Client: The target is the DUF4325 domain-containing protein from Lactococcus, and the binder is an antibody Fv. Which surface does the antibody cover? These are the starting sequences, with each chain numbered sequentially from its own first residue.
Target: MRIILNFDKTTSRLAGNPYGKEVYHSQVEDKYINYSEPLTVVFPDNIKKVASSFVQGFFTVLVSKIGYEGIEEKVTIEAGSPKIAEDILGRIR
Starting heavy-chain and light-chain: VH: QVQLQQSGAELARPGASVKLSCKASGYTSTKIRLSWVKQRTGQGLEWIGENDLYYGYTYHNEKFRGKATLTADKSSSTAYVQLSSLTSEDSAVYFCARAESFIQLAYWGQGTLVTVSA VL: DVLMTQTPLSLPVSLGDQASISCRSSQSLVNIFGVNALEWYLQKPGQSPKLLIYKVSNRASGVPDRFSGSGSGTDFTLKISRVEAEDLGVYYCFQKVQKPYTFGGGTKLEIK

Co-folded model of the target and the binder:
């Protein structure tokens, strides 16, 4: 499953635990219900930085469902550069 | 079973460069992260950095900036460390190690001895 | 950088003794999800290091249950309930909460 996250085109930085939770709830939670399937989460190219508070909020539910092992196995991050993707995953592995 | 095969021992003169390799095999995932670890004779372990072969990301420990350059070839599942401007302080065993899930250094290669002598 | 301090540097024991190794970090090893990102490694003479324990207390595959890890935050302990000859070597703690990842200075477990 591939989910392209939607943000205002002027947004370049994502921060805030409550905001991370809201984005997961509104854009991912109802779509990704079969946790045996791979998930690709796409951060649009206008997103240049993702704070750890956002990562914490965004992944809270999924970590509780499939653990860190499940995130490493099932989740792929796509972003504007490999460094952004690694910064996101590095906070949860 | 996961295996890490490292290149053979190196004997070099001061000021030279060497390039060490680590090939990963026997894995079930295409998401390969390989670390390099230095150990001088009779000393502790130092983490040099890592290659993430899946995302194409490399992290260099700032302590080794200008000394160690980490590169990788995703198609061959091989990581490299190039050691430049060698001195006697670079004489060590260099290990590669592979992450697995949460574990950073789950599997280790056999190590490559680098000896720098005049 | 996170400084990892191990004590003692050398731990002489008799076979069958209990051994205890301390590892302290200069800052918390708790990640953003409340998990302590601490690993323990054993390097036997002439060998590569091998994973013993991850996430403080989880034994790696094939590691005997006489090895146990405990602790949280900045203070961690590895215990060996009955030391055997095959347990001799140098023990390292390792943090992966913050890059660069760092090892403790090592604790040499050796026969009296």
């Amino acid at each position: 499953m591939r989910i392209i996250l939607n943000f205002d085109k002027t947004t370049s930085r994502l921060a805030g635990n409550p905001y991370g939770k809201e984005v997961y709830h509104s854009q991912v939670e109802d779509k990704y219900i079969n946790y045996s399937e791979p998930l690709t989460v796409v951060f649009p190219d206008n997103i240049k930085k993702v704070a750890s508070s956002f990562v914490q909020g965004f992944f809270t539910v999924l970590v509780s469902k499939i653990g860190y092992e499940g995130i490493e196995e099932k989740v792929t991050i796509e972003a504007g550069s490999p460094k952004i993707a690694e910064d996101i995953l590095g906070r949860i592995r | 079973q996961v295996q890490l095969q490292q290149s053979g021992a190196e004997l070099a003169r001061p000021g030279a460069s060497v390039k060490l390799s680590c090939k990963a095999s026997g894995y079930t995932s295409t998401k390969i992260r390989l670390s390099w670890v230095k150990q001088r004779t009779g000393q502790g372990l130092e983490w040099i950095g890592e290659n993430d072969l899946y995302y194409g990301y490399t992290y260099h420990n700032e302590k080794f900036r200008g000394k160690a350059t980490l590169t990788a070839d995703k198609s061959s599942s091989t990581a490299y460390v190039q050691l430049s401007s060698l001195t006697s302080e670079d004489s060590a065993v260099y290990f590669c190690a592979r992450a697995e899930s949460f574990i950073q250094l789950a599997y280790w290669g056999q190590g490559t001895l680098v000896t720098v002598s005049a | 950088d996170v400084l990892m301090t191990q004590t003692p540097l050398s731990l002489p024991v008799s076979l069958g003794d209990q051994a205890s190794i301390s590892c302290r970090s200069s800052q918390s090893l708790v990640n953003i999800f409340g998990v302590n990102a601490l690993e323990w490694y054993l390097q036997k003479p002439g060998q590569s290091p091998k994973l013993l324990i991850y996430k403080v207390s989880n034994r790696a595959s094939g590691v005997p249950d006489r090895f146990s890890g405990s602790g949280s935050g900045t203070d961690f302990t590895l215990k060996i309930s009955r030391v055997e000859a095959e347990d001799l070597g140098v023990y390292y703690c390792f943090q992966k909460v913050q890059k660069p990842y760092t090892f403790g200075g090592g604790t040499k477990l050796e026969i009296k």

Consultant: It covers a mostly helical face with a strand edge beside it. The light-chain meets a greasy patch around the target's Val55, Phe59, Val63, Tyr68 and Ile92. The heavy-chain lies over the strand residues Val75, Thr76 and Ile77 and the helix carrying Pro82, Ala85, Glu86 and Leu89. Acidic Glu69, Glu72 and Glu86 and basic Arg93 add charge. The structures here are model predictions, and so are the affinity changes, which are computed from those interfaces; nothing is measured.

Client: The first mutant is light-chain p.Ile32Pro/p.Val35Leu. What do the old residues do?

Consultant: In the parent, Ile32 packs against the target's Val55, Gln56 and Arg91, and its backbone hydrogen-bonds to Gln56. Val35 rests on Tyr68. The mutant is predicted to be strongly damaging, so the parent stays. The model settles on no reliable placement for either new residue. Proline's smaller side chain may fill the Ile32 site less well, but the two effects can't be separated.

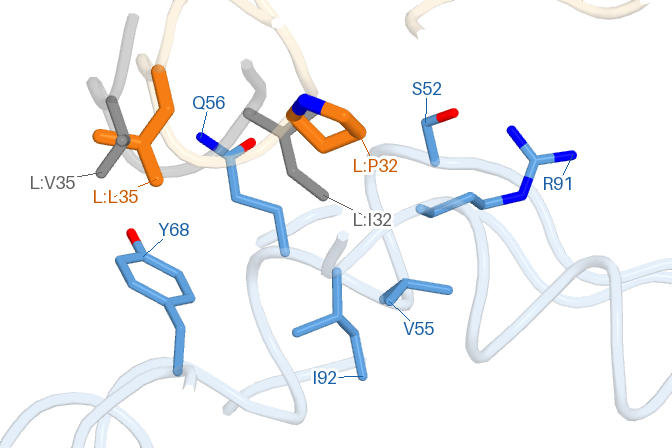
Light-chain p.Ile32Pro/p.Val35Leu, old side chains gray and new ones orange, beside the target's Val55, Gln56, Tyr68 and Arg91 in blue. Throughout, dashed lines are the polar contacts of just the one model drawn; the text goes by what most predictions agree on, which may be fewer bonds.

Client: Next is light-chain p.Ile32Pro/p.Phe33Pro. What does Phe33 contribute?

Consultant: Phe33 reaches Gln56, Phe59, Val63, Tyr68 and Ile92 on the target, while Ile32 holds the contacts already described. Predicted affinity decreases sharply, and the parent is kept. Neither proline has a dependable modelled position. A likely factor is lost greasy bulk at two neighboring sites.

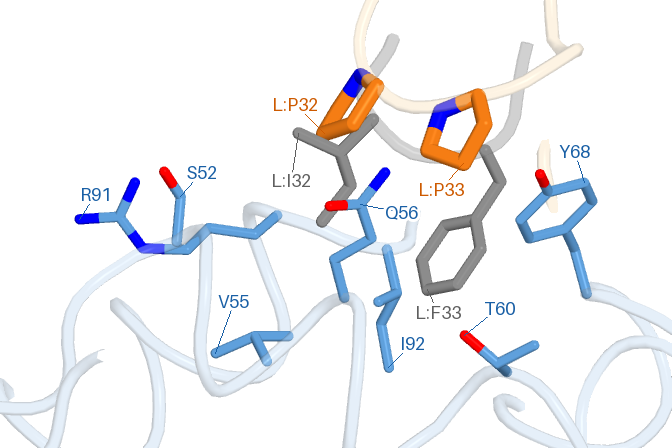
Light-chain p.Ile32Pro/p.Phe33Pro near the target's Val55, Gln56, Tyr68 and Ile92.

Client: What about heavy-chain p.Arg33Tyr with light-chain p.Phe33Ser?

Consultant: Heavy-chain Arg33 packs on the target's Arg93 despite the matching charges; light-chain Phe33 covers the greasy patch. This mutant is predicted to destabilize the complex severely, leaving the parent unchanged. No trustworthy new contacts can be read. Serine is small and polar, which probably suits that patch poorly, though the tyrosine replacement may share the blame.

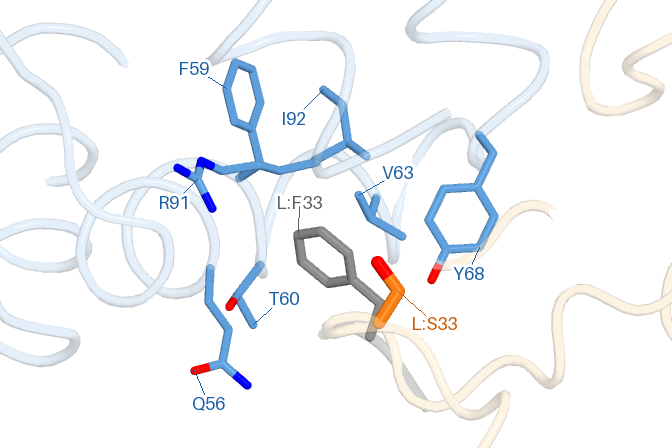
Light-chain p.Phe33Ser beside the target's Phe59, Val63, Tyr68 and Ile92.

Client: And light-chain p.Ile32Thr/p.Lys55Trp?

Consultant: Ile32 touches Val55, Gln56 and Arg91, and Lys55 forms a salt bridge with the target's Glu69. The modelled interaction gets much weaker, so the parent remains in place. The new side chains can't be positioned with confidence. Tryptophan has no positive charge to offer Glu69, and threonine is more polar than isoleucine; either could contribute.

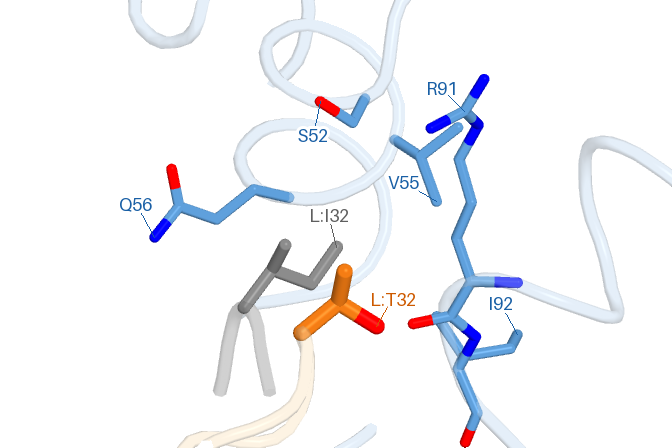
Light-chain p.Ile32Thr beside the target's Val55, Gln56 and Arg91.

Client: Now a single replacement, heavy-chain p.Tyr57Arg. What does the tyrosine touch?

Consultant: Tyr57 packs on the target's Lys83 and Glu86. Alone, this replacement is expected to reduce affinity greatly, and the parent stands. The pose of Arg57 is too uncertain to interpret. Arginine could attract Glu86 but would repel Lys83, so the loss of the aromatic ring is perhaps the simpler explanation.

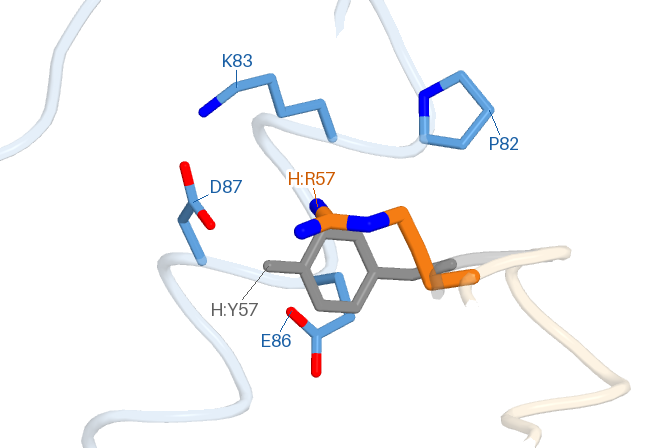
Heavy-chain p.Tyr57Arg near the target's Pro82, Lys83 and Glu86.

Client: Consider heavy-chain p.Tyr54Phe/p.Tyr57Phe. Both keep the ring and drop the hydroxyl.

Consultant: Tyr54 packs on the target's Thr76, and Tyr57 on Lys83 and Glu86. The pair is predicted to be advantageous, and this mutant becomes the parent. Phe54 keeps its Thr76 contact, while Phe57 now packs on Pro82, Ala85, Glu86 and Leu89. Heavy-chain Glu50 and Asp52 no longer crowd the like-charged Glu86, though Tyr55 loses Ile77. The less polar Phe57 plausibly suits its greasier neighbors, but the gain belongs to the pair.

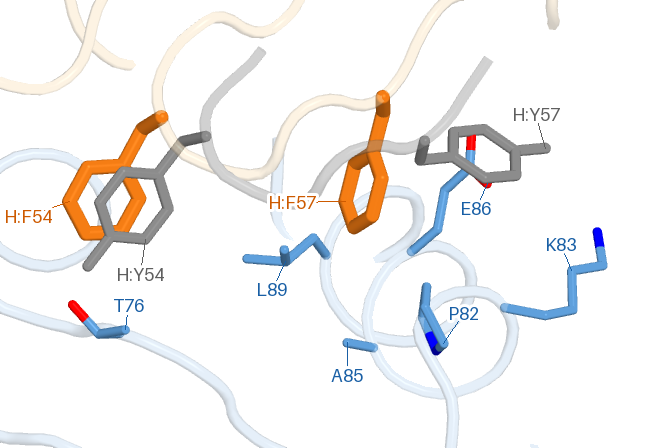
Heavy-chain p.Tyr54Phe/p.Tyr57Phe beside the target's Thr76, Pro82, Ala85, Glu86 and Leu89.

Client: On that parent, what happens with heavy-chain p.Ser101Thr and light-chain p.Val35Arg?

Consultant: Ser101 packs on the target's Glu69 and its side chain hydrogen-bonds to that residue's backbone; Val35 packs on Tyr68. The prediction is a large loss of affinity, and the parent is retained. Neither newcomer is placed reliably. Arginine brings charge and bulk to a site held by a small greasy residue, a possible cause, but threonine's share is unknown.

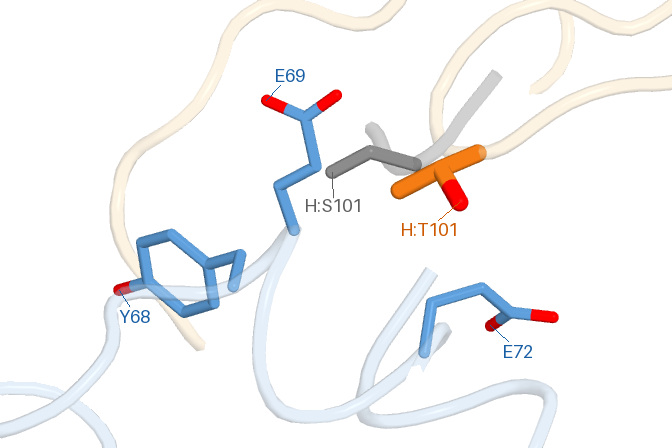
Heavy-chain p.Ser101Thr near the target's Tyr68, Glu69 and Glu72.

Client: And heavy-chain p.Tyr55Ser/p.Ser101Arg?

Consultant: Tyr55 packs on Thr76 and Leu89 and hydrogen-bonds to the backbone of Ile77, while Ser101 has its contacts with Glu69. Together the replacements are predicted to be very damaging; the parent carries on. The model gives no firm new contacts. Serine is much smaller than tyrosine, so lost packing is a reasonable suspicion, with arginine's effect unresolved.

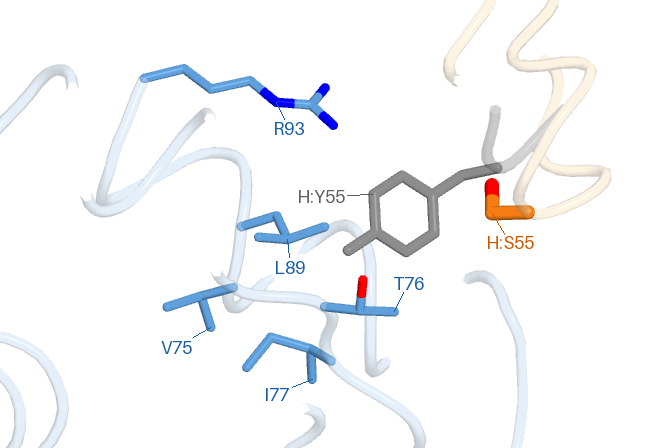
Heavy-chain p.Tyr55Ser beside the target's Thr76, Ile77 and Leu89.

Client: Next, heavy-chain p.Lys31Leu/p.Ser101Asn. What is Lys31 doing?

Consultant: Its side chain hydrogen-bonds to the backbones of the target's Glu72 and Val75 and also to Thr76. Ser101 still engages Glu69. Predicted affinity falls steeply, so the parent is unchanged. Again the new residues lack a settled pose. Leucine can't make lysine's hydrogen bonds, which may matter here, although asparagine changes at the same time.

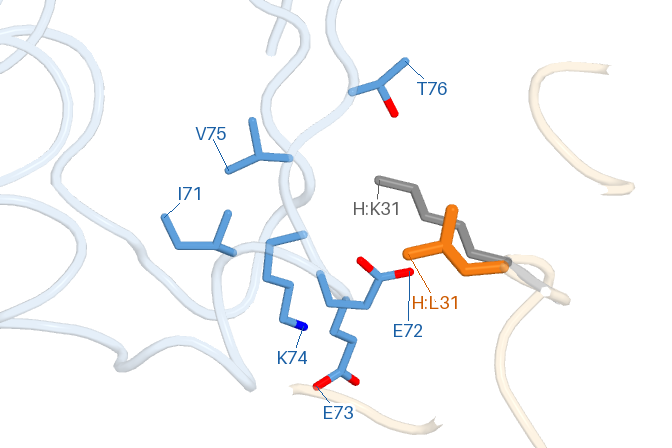
Heavy-chain p.Lys31Leu near the target's Glu72, Val75 and Thr76.

Client: What of heavy-chain p.Phe57Arg/p.Phe102Glu?

Consultant: Phe57 lies on Pro82, Ala85, Glu86 and Leu89, and Phe102 on the target's Tyr68 and Arg93. The mutant is predicted to destabilize the complex by a wide margin, and the parent holds. Its contacts can't be read with confidence. Two greasy rings give way to charged chains, a likely handicap, even if glutamate might have attracted Arg93.

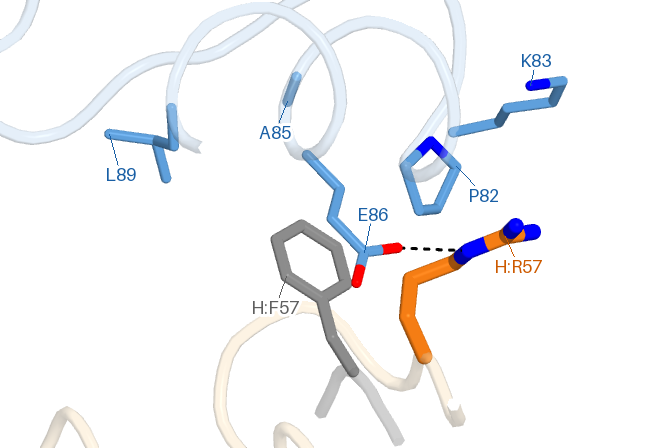
Heavy-chain p.Phe57Arg beside the target's Pro82, Ala85, Glu86 and Leu89.

Client: And heavy-chain p.Lys31Val/p.Phe57Asp?

Consultant: This touches Lys31's hydrogen bonds to Glu72, Val75 and Thr76 along with Phe57's packing. The modelled interaction weakens drastically, and the parent is not replaced. No clear pose emerges for either residue. Aspartate would put a negative charge near the target's Glu86, while valine can't supply lysine's hydrogen bonds; the data don't divide the loss.

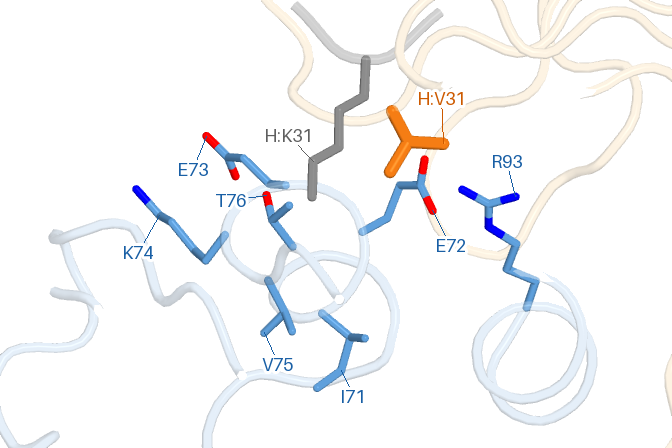
Heavy-chain p.Lys31Val near the target's Glu72, Val75 and Thr76.

Client: Turn to light-chain p.Ala37Arg/p.Lys96Leu. Do the old residues touch the target?

Consultant: Hardly. Ala37 has no steady contact, and Lys96 only grazes Arg93. The pair is expected to enhance affinity, so this mutant is the new parent. Arg37 hydrogen-bonds to Tyr68 and to the backbone of Arg93, and light-chain Asn31 gains a bond to that backbone too. Leu96 still only grazes Arg93. In exchange, heavy-chain Arg33 loses a salt bridge with Glu72, Ser101 its packing on Glu69, and Phe102 its packing on Arg93. The longer, polar Arg37 probably helps by reaching the target, but removing Lys96's positive charge near Arg93 could help as well.

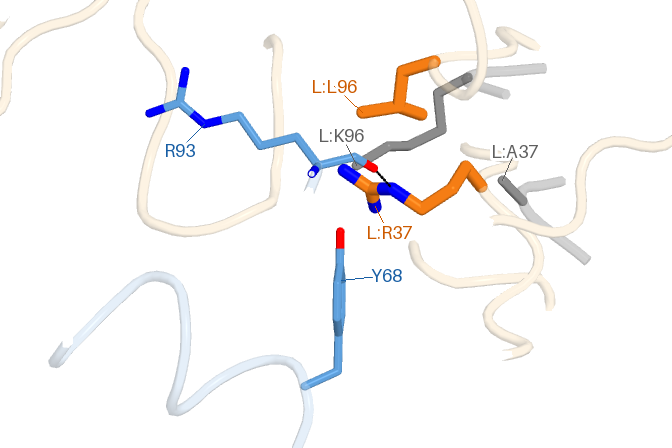
Light-chain p.Ala37Arg/p.Lys96Leu beside the target's Tyr68 and Arg93.

Client: What does heavy-chain p.Arg33Val/p.Phe54His do to this parent?

Consultant: Arg33 packs on the target's Arg93, and Phe54 on Thr76. The replacements are predicted to be highly damaging, and the parent stays. Here the contacts are legible: Val33 and His54 make only marginal contact with those same residues. Phe57 loses Pro82, Ala85 and Leu89, and Glu50 again sits near the like-charged Glu86. Tyr55 gains Ala85 and light-chain Asn31 gains Arg93. Valine's smaller size fits the thinner contact, but neither replacement can be singled out.

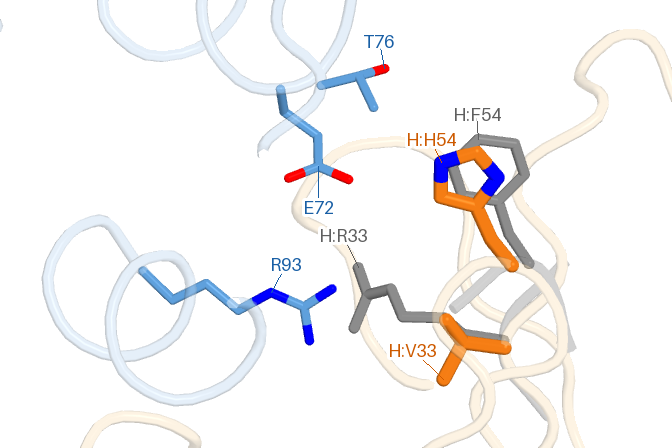
Heavy-chain p.Arg33Val/p.Phe54His near the target's Glu72, Thr76 and Arg93.

Client: Now light-chain p.Phe33Leu on its own. It trades a ring for a smaller greasy chain.

Consultant: Phe33 packs on Gln56, Phe59, Val63, Tyr68 and Ile92. The replacement is predicted to stabilize the complex, and the mutant becomes the parent. Leu33 keeps Phe59, Tyr68 and Ile92 but gives up Gln56 and Val63, while Lys55 gains packing on Tyr68. Fewer direct contacts don't explain a gain; perhaps the smaller side chain simply fits more easily.

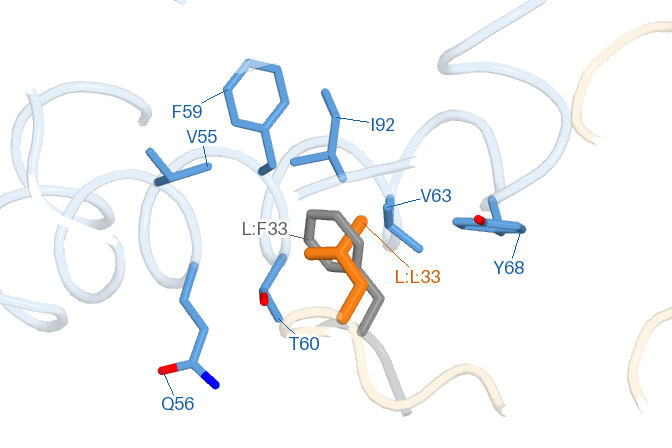
Light-chain p.Phe33Leu beside the target's Gln56, Phe59, Val63, Tyr68 and Ile92.

Client: Then heavy-chain p.Tyr55Ser with light-chain p.Leu33Gly?

Consultant: Tyr55 packs on Thr76 and Leu89 and bonds to Ile77's backbone; Leu33 covers Phe59, Tyr68 and Ile92. Predicted affinity decreases heavily, and the parent is kept. Neither replacement has a clear modelled placement. Both remove bulk, glycine nearly all of it, so lost packing is the likely theme.

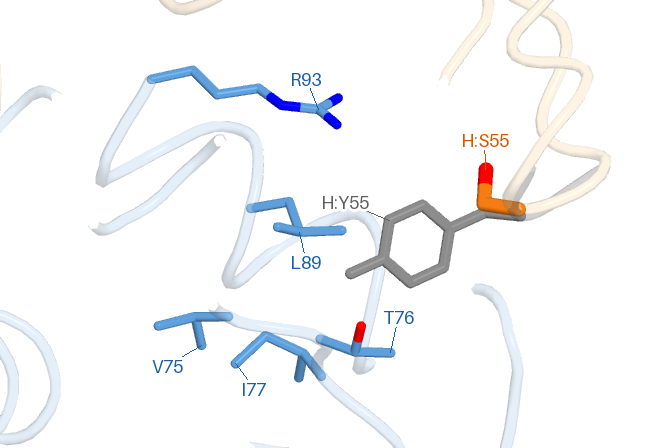
Heavy-chain p.Tyr55Ser near the target's Thr76, Ile77 and Leu89.

Client: And heavy-chain p.Phe57Arg with light-chain p.Val35Leu?

Consultant: Phe57 packs on Pro82, Ala85, Glu86 and Leu89, and Val35 on Tyr68. The mutant is predicted to be damaging, plainly though not drastically, so the parent remains. Arg57 holds Pro82 and Glu86, adds Lys83 and loses Ala85 and Leu89; Leu35 still packs on Tyr68. Light-chain Lys99 gains a salt bridge with Glu86, but Lys31 loses its bond to Glu72, Arg37 its bond to Tyr68, and Lys55 its packing there. Arginine's charge probably suits the greasy neighbors less than phenylalanine does.

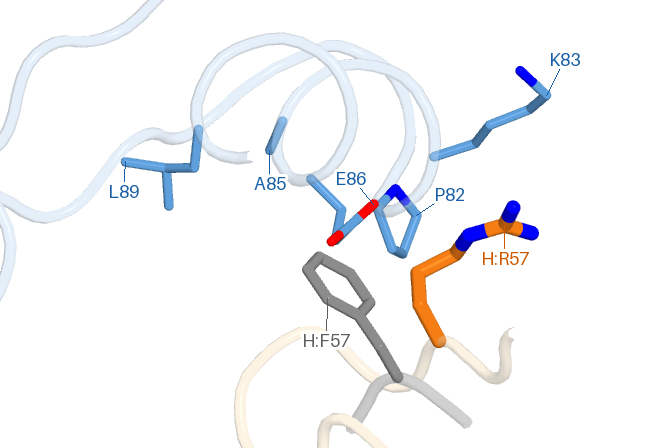
Heavy-chain p.Phe57Arg beside the target's Pro82, Lys83, Ala85, Glu86 and Leu89.

Client: With every mutant described, which design comes out best?

Consultant: The current parent, with heavy-chain p.Tyr54Phe/p.Tyr57Phe and light-chain p.Phe33Leu/p.Ala37Arg/p.Lys96Leu. Its predicted affinity is far higher than the starting design's.
Best design: VH: QVQLQQSGAELARPGASVKLSCKASGYTSTKIRLSWVKQRTGQGLEWIGENDLFYGFTYHNEKFRGKATLTADKSSSTAYVQLSSLTSEDSAVYFCARAESFIQLAYWGQGTLVTVSA VL: DVLMTQTPLSLPVSLGDQASISCRSSQSLVNILGVNRLEWYLQKPGQSPKLLIYKVSNRASGVPDRFSGSGSGTDFTLKISRVEAEDLGVYYCFQLVQKPYTFGGGTKLEIK

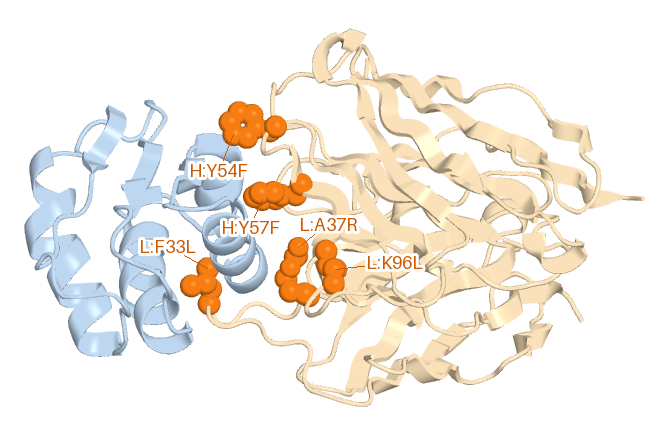
The whole complex, target pale blue and antibody pale orange, with the side chains that differ from the start as orange spheres.

Client: So what does this target want from a binder?

Consultant: The predictions favor greasy side chains in two places. On the heavy-chain, Phe57 suits Pro82, Ala85 and Leu89; arginine there is unfavorable even alone, and aspartate fares badly in a pair. Phe54 and Tyr55 cover Thr76 and its surroundings, where histidine and serine do poorly, though only in combinations. On the light-chain, position 33 favors leucine over phenylalanine, while proline, serine and glycine all appear in heavily penalized pairs. Ile32 and Val35 also look worth keeping greasy, with less certainty.

Polar and charged groups matter around the edges. Lys31 reaches the target's backbone, and leucine or valine can't replace those bonds. Lys55 pairs with Glu69, Asp52 with Arg93, and Arg33 with Glu72; Arg37 adds bonds near Tyr68 and Arg93. Asp52 is never varied, and the others change only alongside something else, so their individual worth is unproven. Ser101 is similar: threonine, arginine and asparagine all sit in poor pairs.

The modelled advice, then, is to keep greasy bulk over the greasy patches, match positive charge to the glutamates, and avoid charged, tiny or proline replacements at the packed positions.